Student: The target is a Crinkler effector protein N-terminal domain-containing protein from Rhizophagus irregularis.

Target sequence: MLGCFVVGKDKVFIIETDRIKTISQLRNSIKVYKKNVFKTFDANQITLWKVDIPVMKKLKINTDTNIAQNFGAVKLKEDFDTIEEYFGTNPTAKHIHVIVYLLLPDTTVSKSK

Starting nanobody: QVQLQESGGGLVQAGGSLRLSCAASGTIFSINTMGWYRQAPGKERELVASITSSGSTDYADSVKGRFTISRDNAKNTVYLQMNSLKPEDTAVYYCAVLSVIRDYDDGLKDYWGQGTQVTVSS

Co-folded model of the target and the binder:
Amino acid sequence: MLGCFVVGKDKVFIIETDRIKTISQLRNSIKVYKKNVFKTFDANQITLWKVDIPVMKKLKINTDTNIAQNFGAVKLKEDFDTIEEYFGTNPTAKHIHVIVYLLLPDTTVSKSK
Amino acid sequence: QVQLQESGGGLVQAGGSLRLSCAASGTIFSINTMGWYRQAPGKERELVASITSSGSTDYADSVKGRFTISRDNAKNTVYLQMNSLKPEDTAVYYCAVLSVIRDYDDGLKDYWGQGTQVTVSS
Repeated sequence: MLGCFVVGKDKVFIIETDRIKTISQLRNSIKVYKKNVFKTFDANQITLWKVDIPVMKKLKINTDTNIAQNFGAVKLKEDFDTIEEYFGTNPTAKHIHVIVYLLLPDTTVSKSK
Repeated sequence: QVQLQESGGGLVQAGGSLRLSCAASGTIFSINTMGWYRQAPGKERELVASITSSGSTDYADSVKGRFTISRDNAKNTVYLQMNSLKPEDTAVYYCAVLSVIRDYDDGLKDYWGQGTQVTVSS
């Protein structure tokens, strides 16, 4: 299972990875589950990042956080790729594995500090 | 609340066919895996067939080639076409929602219908 966190929200949610296979399914499932958060955005405006950090560290993640620099986050780019290709079969329990950003078209949310 | 309503069960002679239906409400049907389970008296509930949101299917060996699971996301409905029925297929059949997403503090939440009786006579 994967722990997922939407930047700017206070709750982690879980993806049961034995019940889906692709990054496209992952993205769509997150958008539908968090419909009230994403109601004004298209699916391609939702950016997914691979991380591996303890759930306790979610308080260090806000809109100002450079997750690539601070946590070694890697963007999930290919919708046809499998979840297993990015995360393996046994992701670490009680960790956040996916950080979800909302991006405007042609704009990357990026801030110093 | 999630509600699942099975229909299409009944009494049928061996070699016959039945089509089970399960209408779902109160759930995000389009992203979840759906399943059919069965339980005969004195036996454990077993997976018969499952279908993912992308349409990938899985079957118990005892039903491969005879049963077909399908889904209609527009109608929030999952089906089980049962052909070449045998007395061993006699059971209560349950529709299930196999949840893909849950809040971190929640336990795994699968949802079950009331069941529909299938009886196959020789």

Tutor: Every structure and every effect on binding we discuss comes from computation rather than experiment.

Student: Numbering sequentially along each chain, what does Ile31→Thr in the nanobody's CDR1 do?

Tutor: It scores far below the starting design, our template. Ile31 rests against the target's Val32, whereas the smaller, more polar threonine leaves the nanobody without a reliable placement.

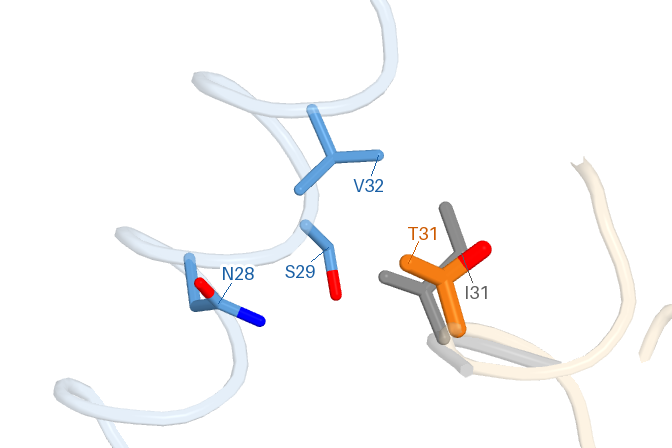
Ile31→Thr overlaid on the template's pose near target Asn28, Ser29 and Val32, with the old side chain gray, the new one orange and target residues blue. Each close-up shows one of several predicted models, with close polar atoms joined by dashes; the text counts only contacts that most of the models share.

Student: And Ile31→Val?

Tutor: Computed binding drops sharply, and the pose is uncertain. Valine stays hydrophobic but is a carbon shorter, so reach toward the target's Val32 may matter.

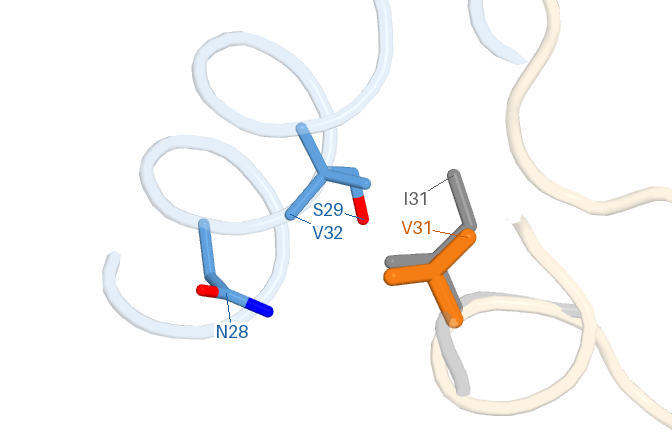
Ile31→Val overlaid on the template's pose, with target Asn28, Ser29 and Val32.

Student: What about Asp103→Gly in CDR3?

Tutor: It ranks much worse, with no dependable pose. Asp103 hydrogen-bonds to the target's Tyr33 through both side chain and backbone. Glycine cannot make the side-chain bond and may also loosen the loop.

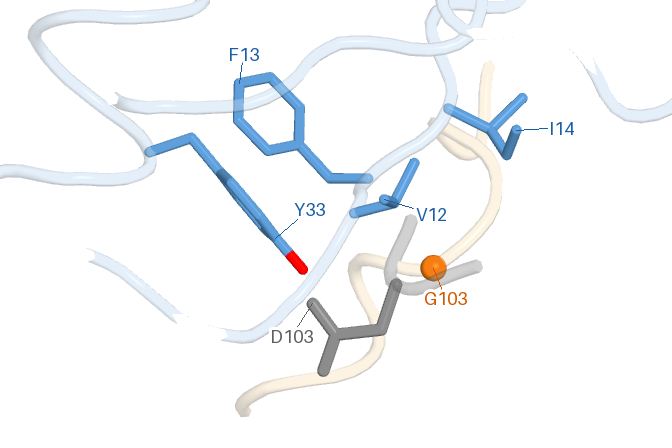
Asp103→Gly overlaid on the template's pose, with target Val12, Phe13, Ile14 and Tyr33.

Student: How does Ile31→Asn fare?

Tutor: It badly underperforms in silico and finds no convincing placement. A polar amide is presumably a poor partner for the target's Val32. The template keeps Ile31.

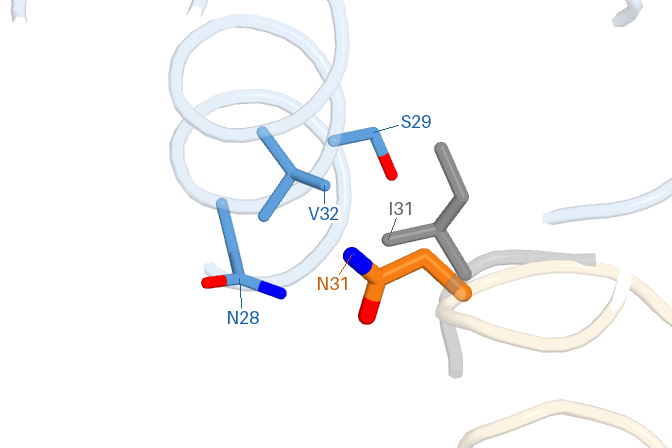
Ile31→Asn overlaid on the template's pose, with target Asn28, Ser29 and Val32.

Student: Suppose Leu98→Tyr and Tyr104→Trp come together in CDR3.

Tutor: The pair is predicted to be strongly deleterious. In the template, Leu98 leans on the target's Arg19, while Tyr104 forms a backbone hydrogen bond with target Val12 and nestles against Val12, Ile14 and Val55. Both replacements are bulkier and might crowd these sites, but the pose is unreliable and neither can be singled out.

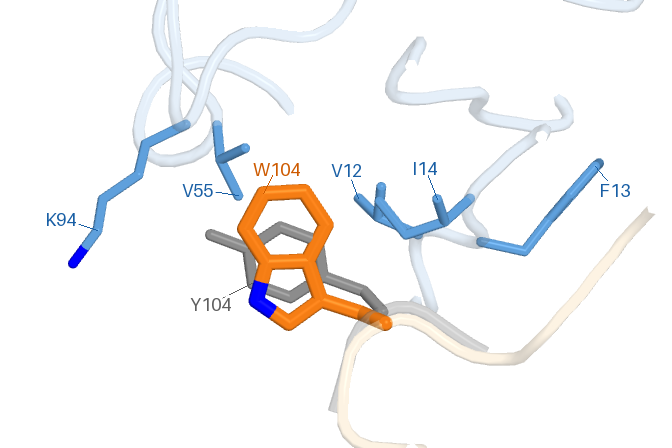
Tyr104→Trp with target Val12, Phe13, Ile14, Val55 and Lys94.

Student: What happens with Ile101→Phe, also in CDR3?

Tutor: Computed binding goes up. Ile101 contacts the target's Phe13, Ile15, Ser29 and Tyr33. Phenylalanine keeps these and also reaches Leu26 and Ile30, so the ring seems to fill a largely hydrophobic pocket between strand and helix more completely. Although the backbone of the nanobody's Asp103 loses its bond to target Tyr33, Phe101 enters the template.

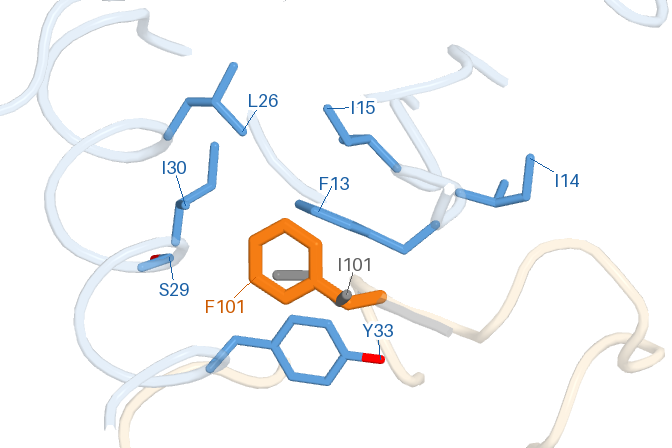
Ile101→Phe with target Phe13, Ile14, Ile15, Leu26, Ser29, Ile30 and Tyr33.

Student: And Arg102→Leu next door?

Tutor: That scores far below the new template, and the placement becomes doubtful. Arg102 lies along the target's Ile14, pairs with its backbone and forms a salt bridge with Glu16. Leucine could supply hydrophobic contact, but not the charge.

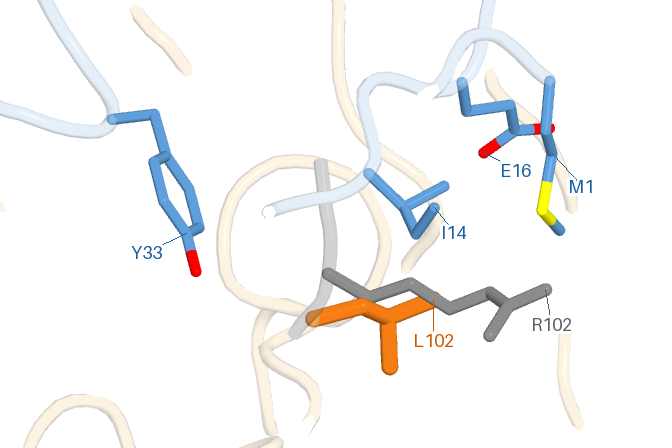
Arg102→Leu with target Met1, Ile14, Glu16 and Tyr33.

Student: What does Ile31→Val do on this template, combined with Leu108→Met in CDR3?

Tutor: The combination ranks worse. Ile31 now touches the target's Ser29, Val32 and Tyr33, of which valine retains only Val32. Leu108 sits against target Glu16 and Arg19, while methionine makes no lasting contact. Either loss could contribute, though the pose survives here, unlike with valine on the starting design.

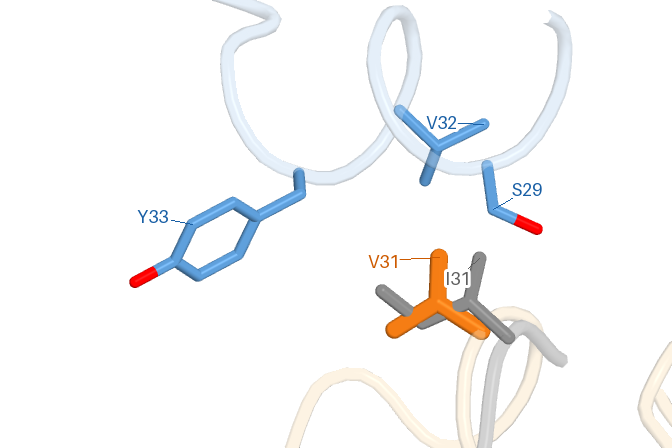
Ile31→Val with target Ser29, Val32 and Tyr33.

Student: How about Phe101→Leu?

Tutor: Computed binding falls steeply, and no trustworthy pose emerges. Leucine probably cannot fill the space that the ring occupies out to the target's Leu26 and Ile30. Since the similarly sized isoleucine gives a defined pose, shape seems to count as well as hydrophobicity.

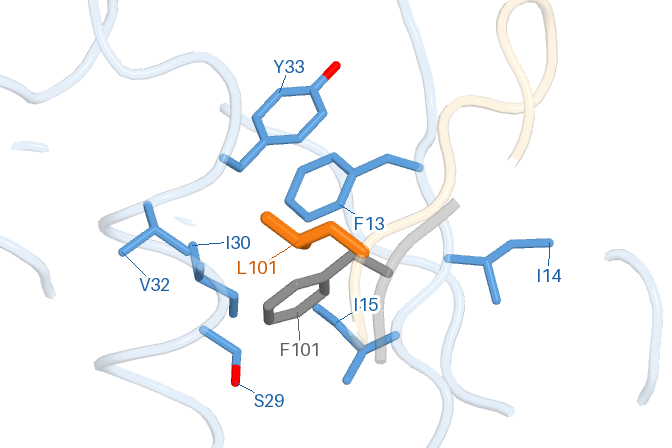
Phe101→Leu with target Phe13, Ile14, Ile15, Ser29, Ile30, Val32 and Tyr33.

Student: What comes of Thr33→Val in CDR1 with Gly107→Pro in CDR3?

Tutor: Together they outperform the template in silico. Thr33 hydrogen-bonds to the backbone of the target's Arg19, and valine trades that bond for nonpolar contact with the same residue. Neither glycine nor proline at 107 touches the target steadily, though proline may stiffen the loop. A hydrogen bond to target Gln25 also shifts from the nanobody's Ser53 to Ser54. The credit cannot be divided, and both changes are carried forward.

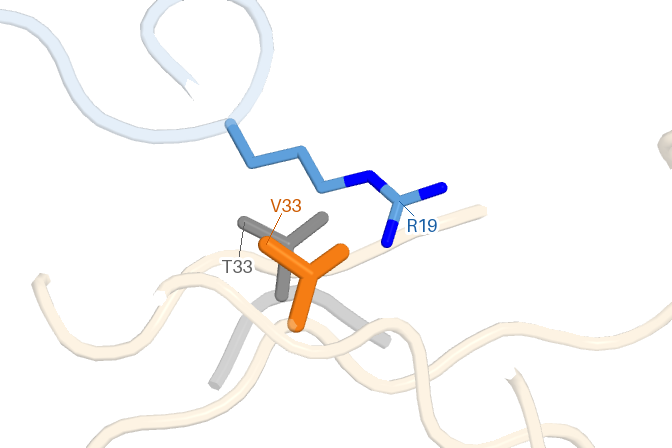
Thr33→Val with target Arg19.

Student: Then what about Val33→Asp?

Tutor: It is predicted to be highly deleterious, leaving the pose unresolved. Val33 presses against the target's Arg19, so an acid might look like a natural partner. Perhaps it would be partly buried without reaching the charged tip, in a spot better suited to a neutral, branched side chain.

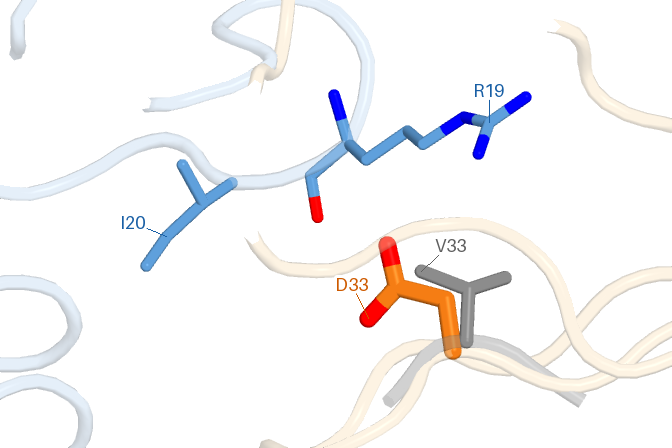
Val33→Asp overlaid on the template's pose, with target Arg19 and Ile20.

Student: And Ser30→Leu in CDR1 with Leu108→Arg?

Tutor: This step scores below the template. Serine and leucine at 30 both just graze the target's Val32. Arg108 keeps leucine's contacts and adds salt bridges to target Glu16 and Asp18, but brings its positive charge near Arg19, which loses contact with the nanobody's Val100. Repulsion may outweigh the new bridges, although Leu30 could share the blame.

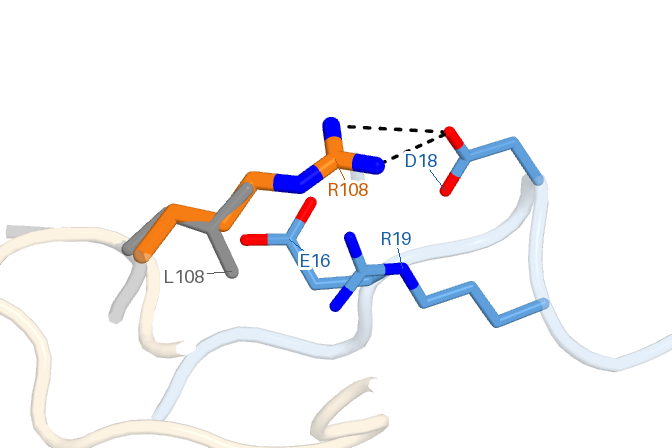
Leu108→Arg with target Glu16, Asp18 and Arg19.

Student: How do Leu98→Trp and Tyr104→Leu do as a pair?

Tutor: They rank far worse, with no credible placement. Tryptophan puts a large ring where Leu98 meets the target's Arg19, and leucine removes the ring that covers target Val12, Ile14 and Val55. Either could spoil the fit.

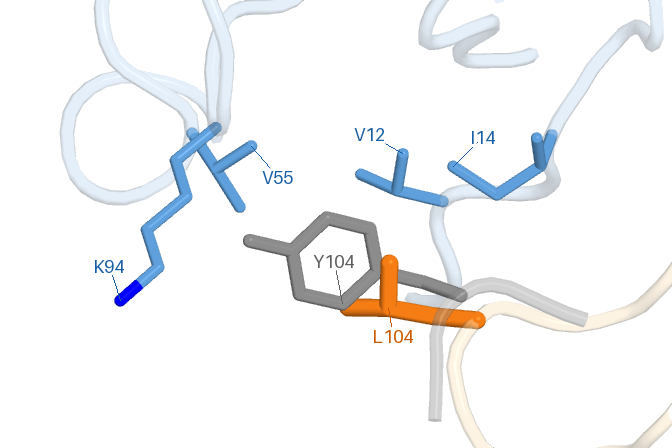
Tyr104→Leu with target Val12, Ile14, Val55 and Lys94.

Student: What about Arg102→Met?

Tutor: Computed binding goes down a long way, and the pose is again uncertain. Methionine could mimic arginine's long stem beside the target's Ile14 but, like leucine, cannot form the salt bridge to Glu16. That shared gap suggests the charged end matters.

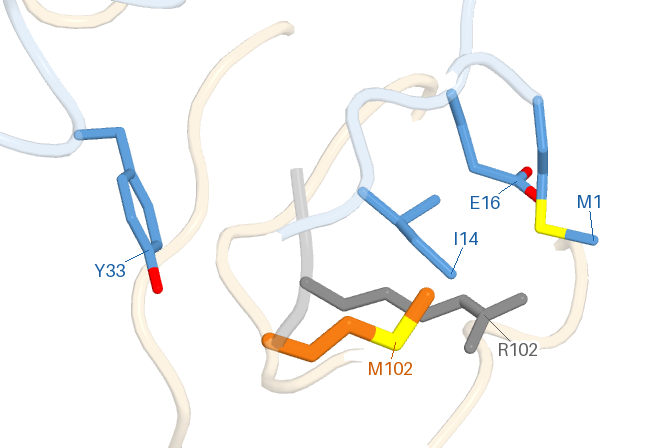
Arg102→Met with target Met1, Ile14, Glu16 and Tyr33.

Student: And Ser99→Pro in CDR3?

Tutor: It is predicted to be beneficial and joins the template. Both residues hydrogen-bond through their backbone to the target's Arg19, so the contacts do not explain the gain. Proline may hold the loop closer to its bound shape.

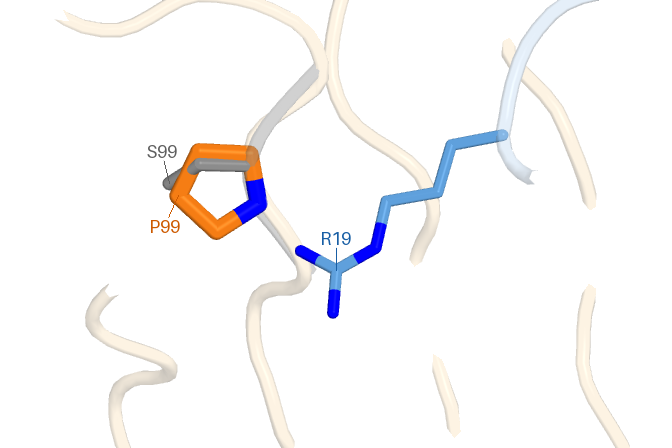
Ser99→Pro with target Arg19.

Student: What do Leu98→Ile and Asp103→Ser do?

Tutor: They underperform in silico by a wide margin. Ile98 still meets the target's Arg19, but Ser103 loses the hydrogen bond to Tyr33 and only brushes it and Val12, Phe13 and Ile14. The nanobody's Ile28 and Ser54 also stop nestling against target Tyr33 and Gln25, respectively. The lost bond is a plausible cause, though the changes are not separated.

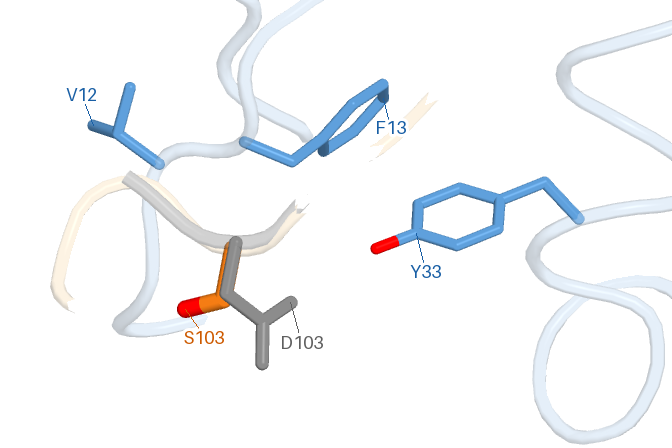
Asp103→Ser with target Val12, Phe13 and Tyr33.

Student: And Asp103→Ile alone?

Tutor: It scores far below the template. Isoleucine gives up the hydrogen bond to the target's Tyr33 and leans on Lys11 instead, while the nanobody's Ile28 picks up target Asn36. Those new contacts apparently cannot replace what aspartate provides.

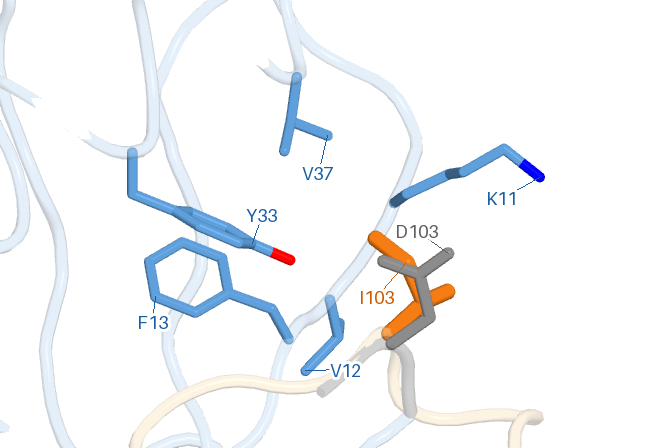
Asp103→Ile with target Lys11, Val12, Phe13, Tyr33 and Val37.

Student: How about Ser53→Ala in CDR2 with Tyr104→Lys?

Tutor: The pair ranks much worse and has no well-defined pose. Ser53 only skims the target's Ser29, whereas Tyr104 covers target Val12, Ile14 and Val55. Placing a charge on that hydrophobic patch seems the likelier problem, but this step cannot isolate it.

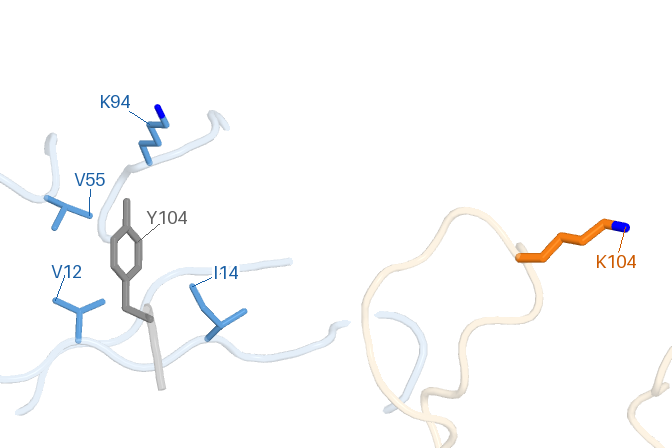
Tyr104→Lys overlaid on the template's pose, with target Val12, Ile14, Val55 and Lys94.

Student: And Asp103→Glu with Asp110→Ser, both in CDR3?

Tutor: Computed binding drops heavily. Glu103 keeps the hydrogen bond to the target's Tyr33 and gains a salt bridge to Lys34, but Ser110 loses aspartate's salt bridge to target Arg19 and scarcely reaches it. That loss may dominate, or the longer acid at 103 may fit less well.

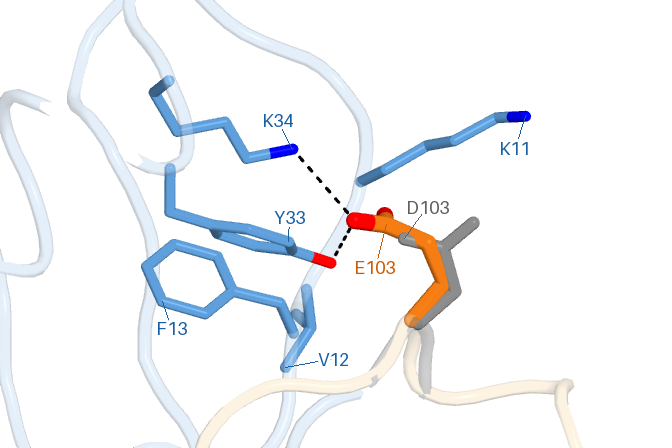
Asp103→Glu with target Lys11, Val12, Phe13, Tyr33 and Lys34.

Student: Which design comes out best overall?

Tutor: The one carrying Thr33→Val, Ser99→Pro, Ile101→Phe and Gly107→Pro. It ranks far better than the start, and its interface is predicted with confidence.

Final sequence: QVQLQESGGGLVQAGGSLRLSCAASGTIFSINVMGWYRQAPGKERELVASITSSGSTDYADSVKGRFTISRDNAKNTVYLQMNSLKPEDTAVYYCAVLPVFRDYDDPLKDYWGQGTQVTVSS

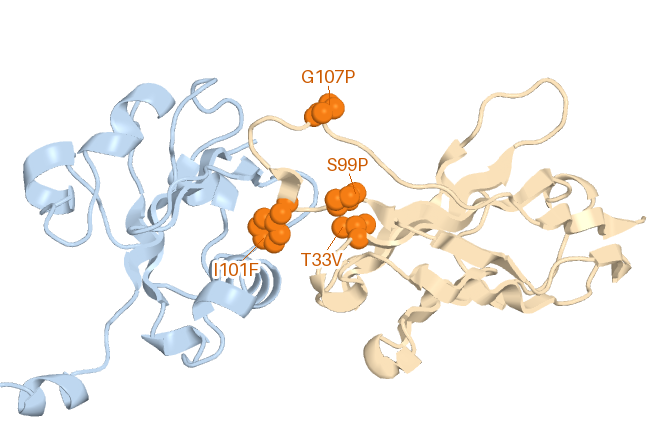
The whole final complex, with the target pale blue, the nanobody pale orange and the side chains that differ from the start as orange spheres.

Student: So what does this target want from a binder?

Tutor: The predictions favor a CDR3 that runs along the target's strand, with Val100, Arg102 and Tyr104 pairing with the backbone of target Glu16, Ile14 and Val12. They favor an aromatic ring at 101 for the pocket between strand and helix, arginine at 102 for target Glu16, and aspartate at 103 for target Tyr33. In CDR1, isoleucine at 31 suits the helix surface around target Val32.

Around the target's Arg19, the preferred design has valine at 33, leucine at 98 and 108, and aspartate at 110, with tyrosine at 104 on the separate hydrophobic patch, though the evidence for these comes mostly from paired changes. Proline is favored at 99, and possibly at 107, perhaps for rigidity.

The predictions argue against smaller or polar residues at 31, an acid at 33, leucine at 101, and removing the charge at 102 or 103. Extra salt bridges are no guarantee either, since both variants that gain them rank worse.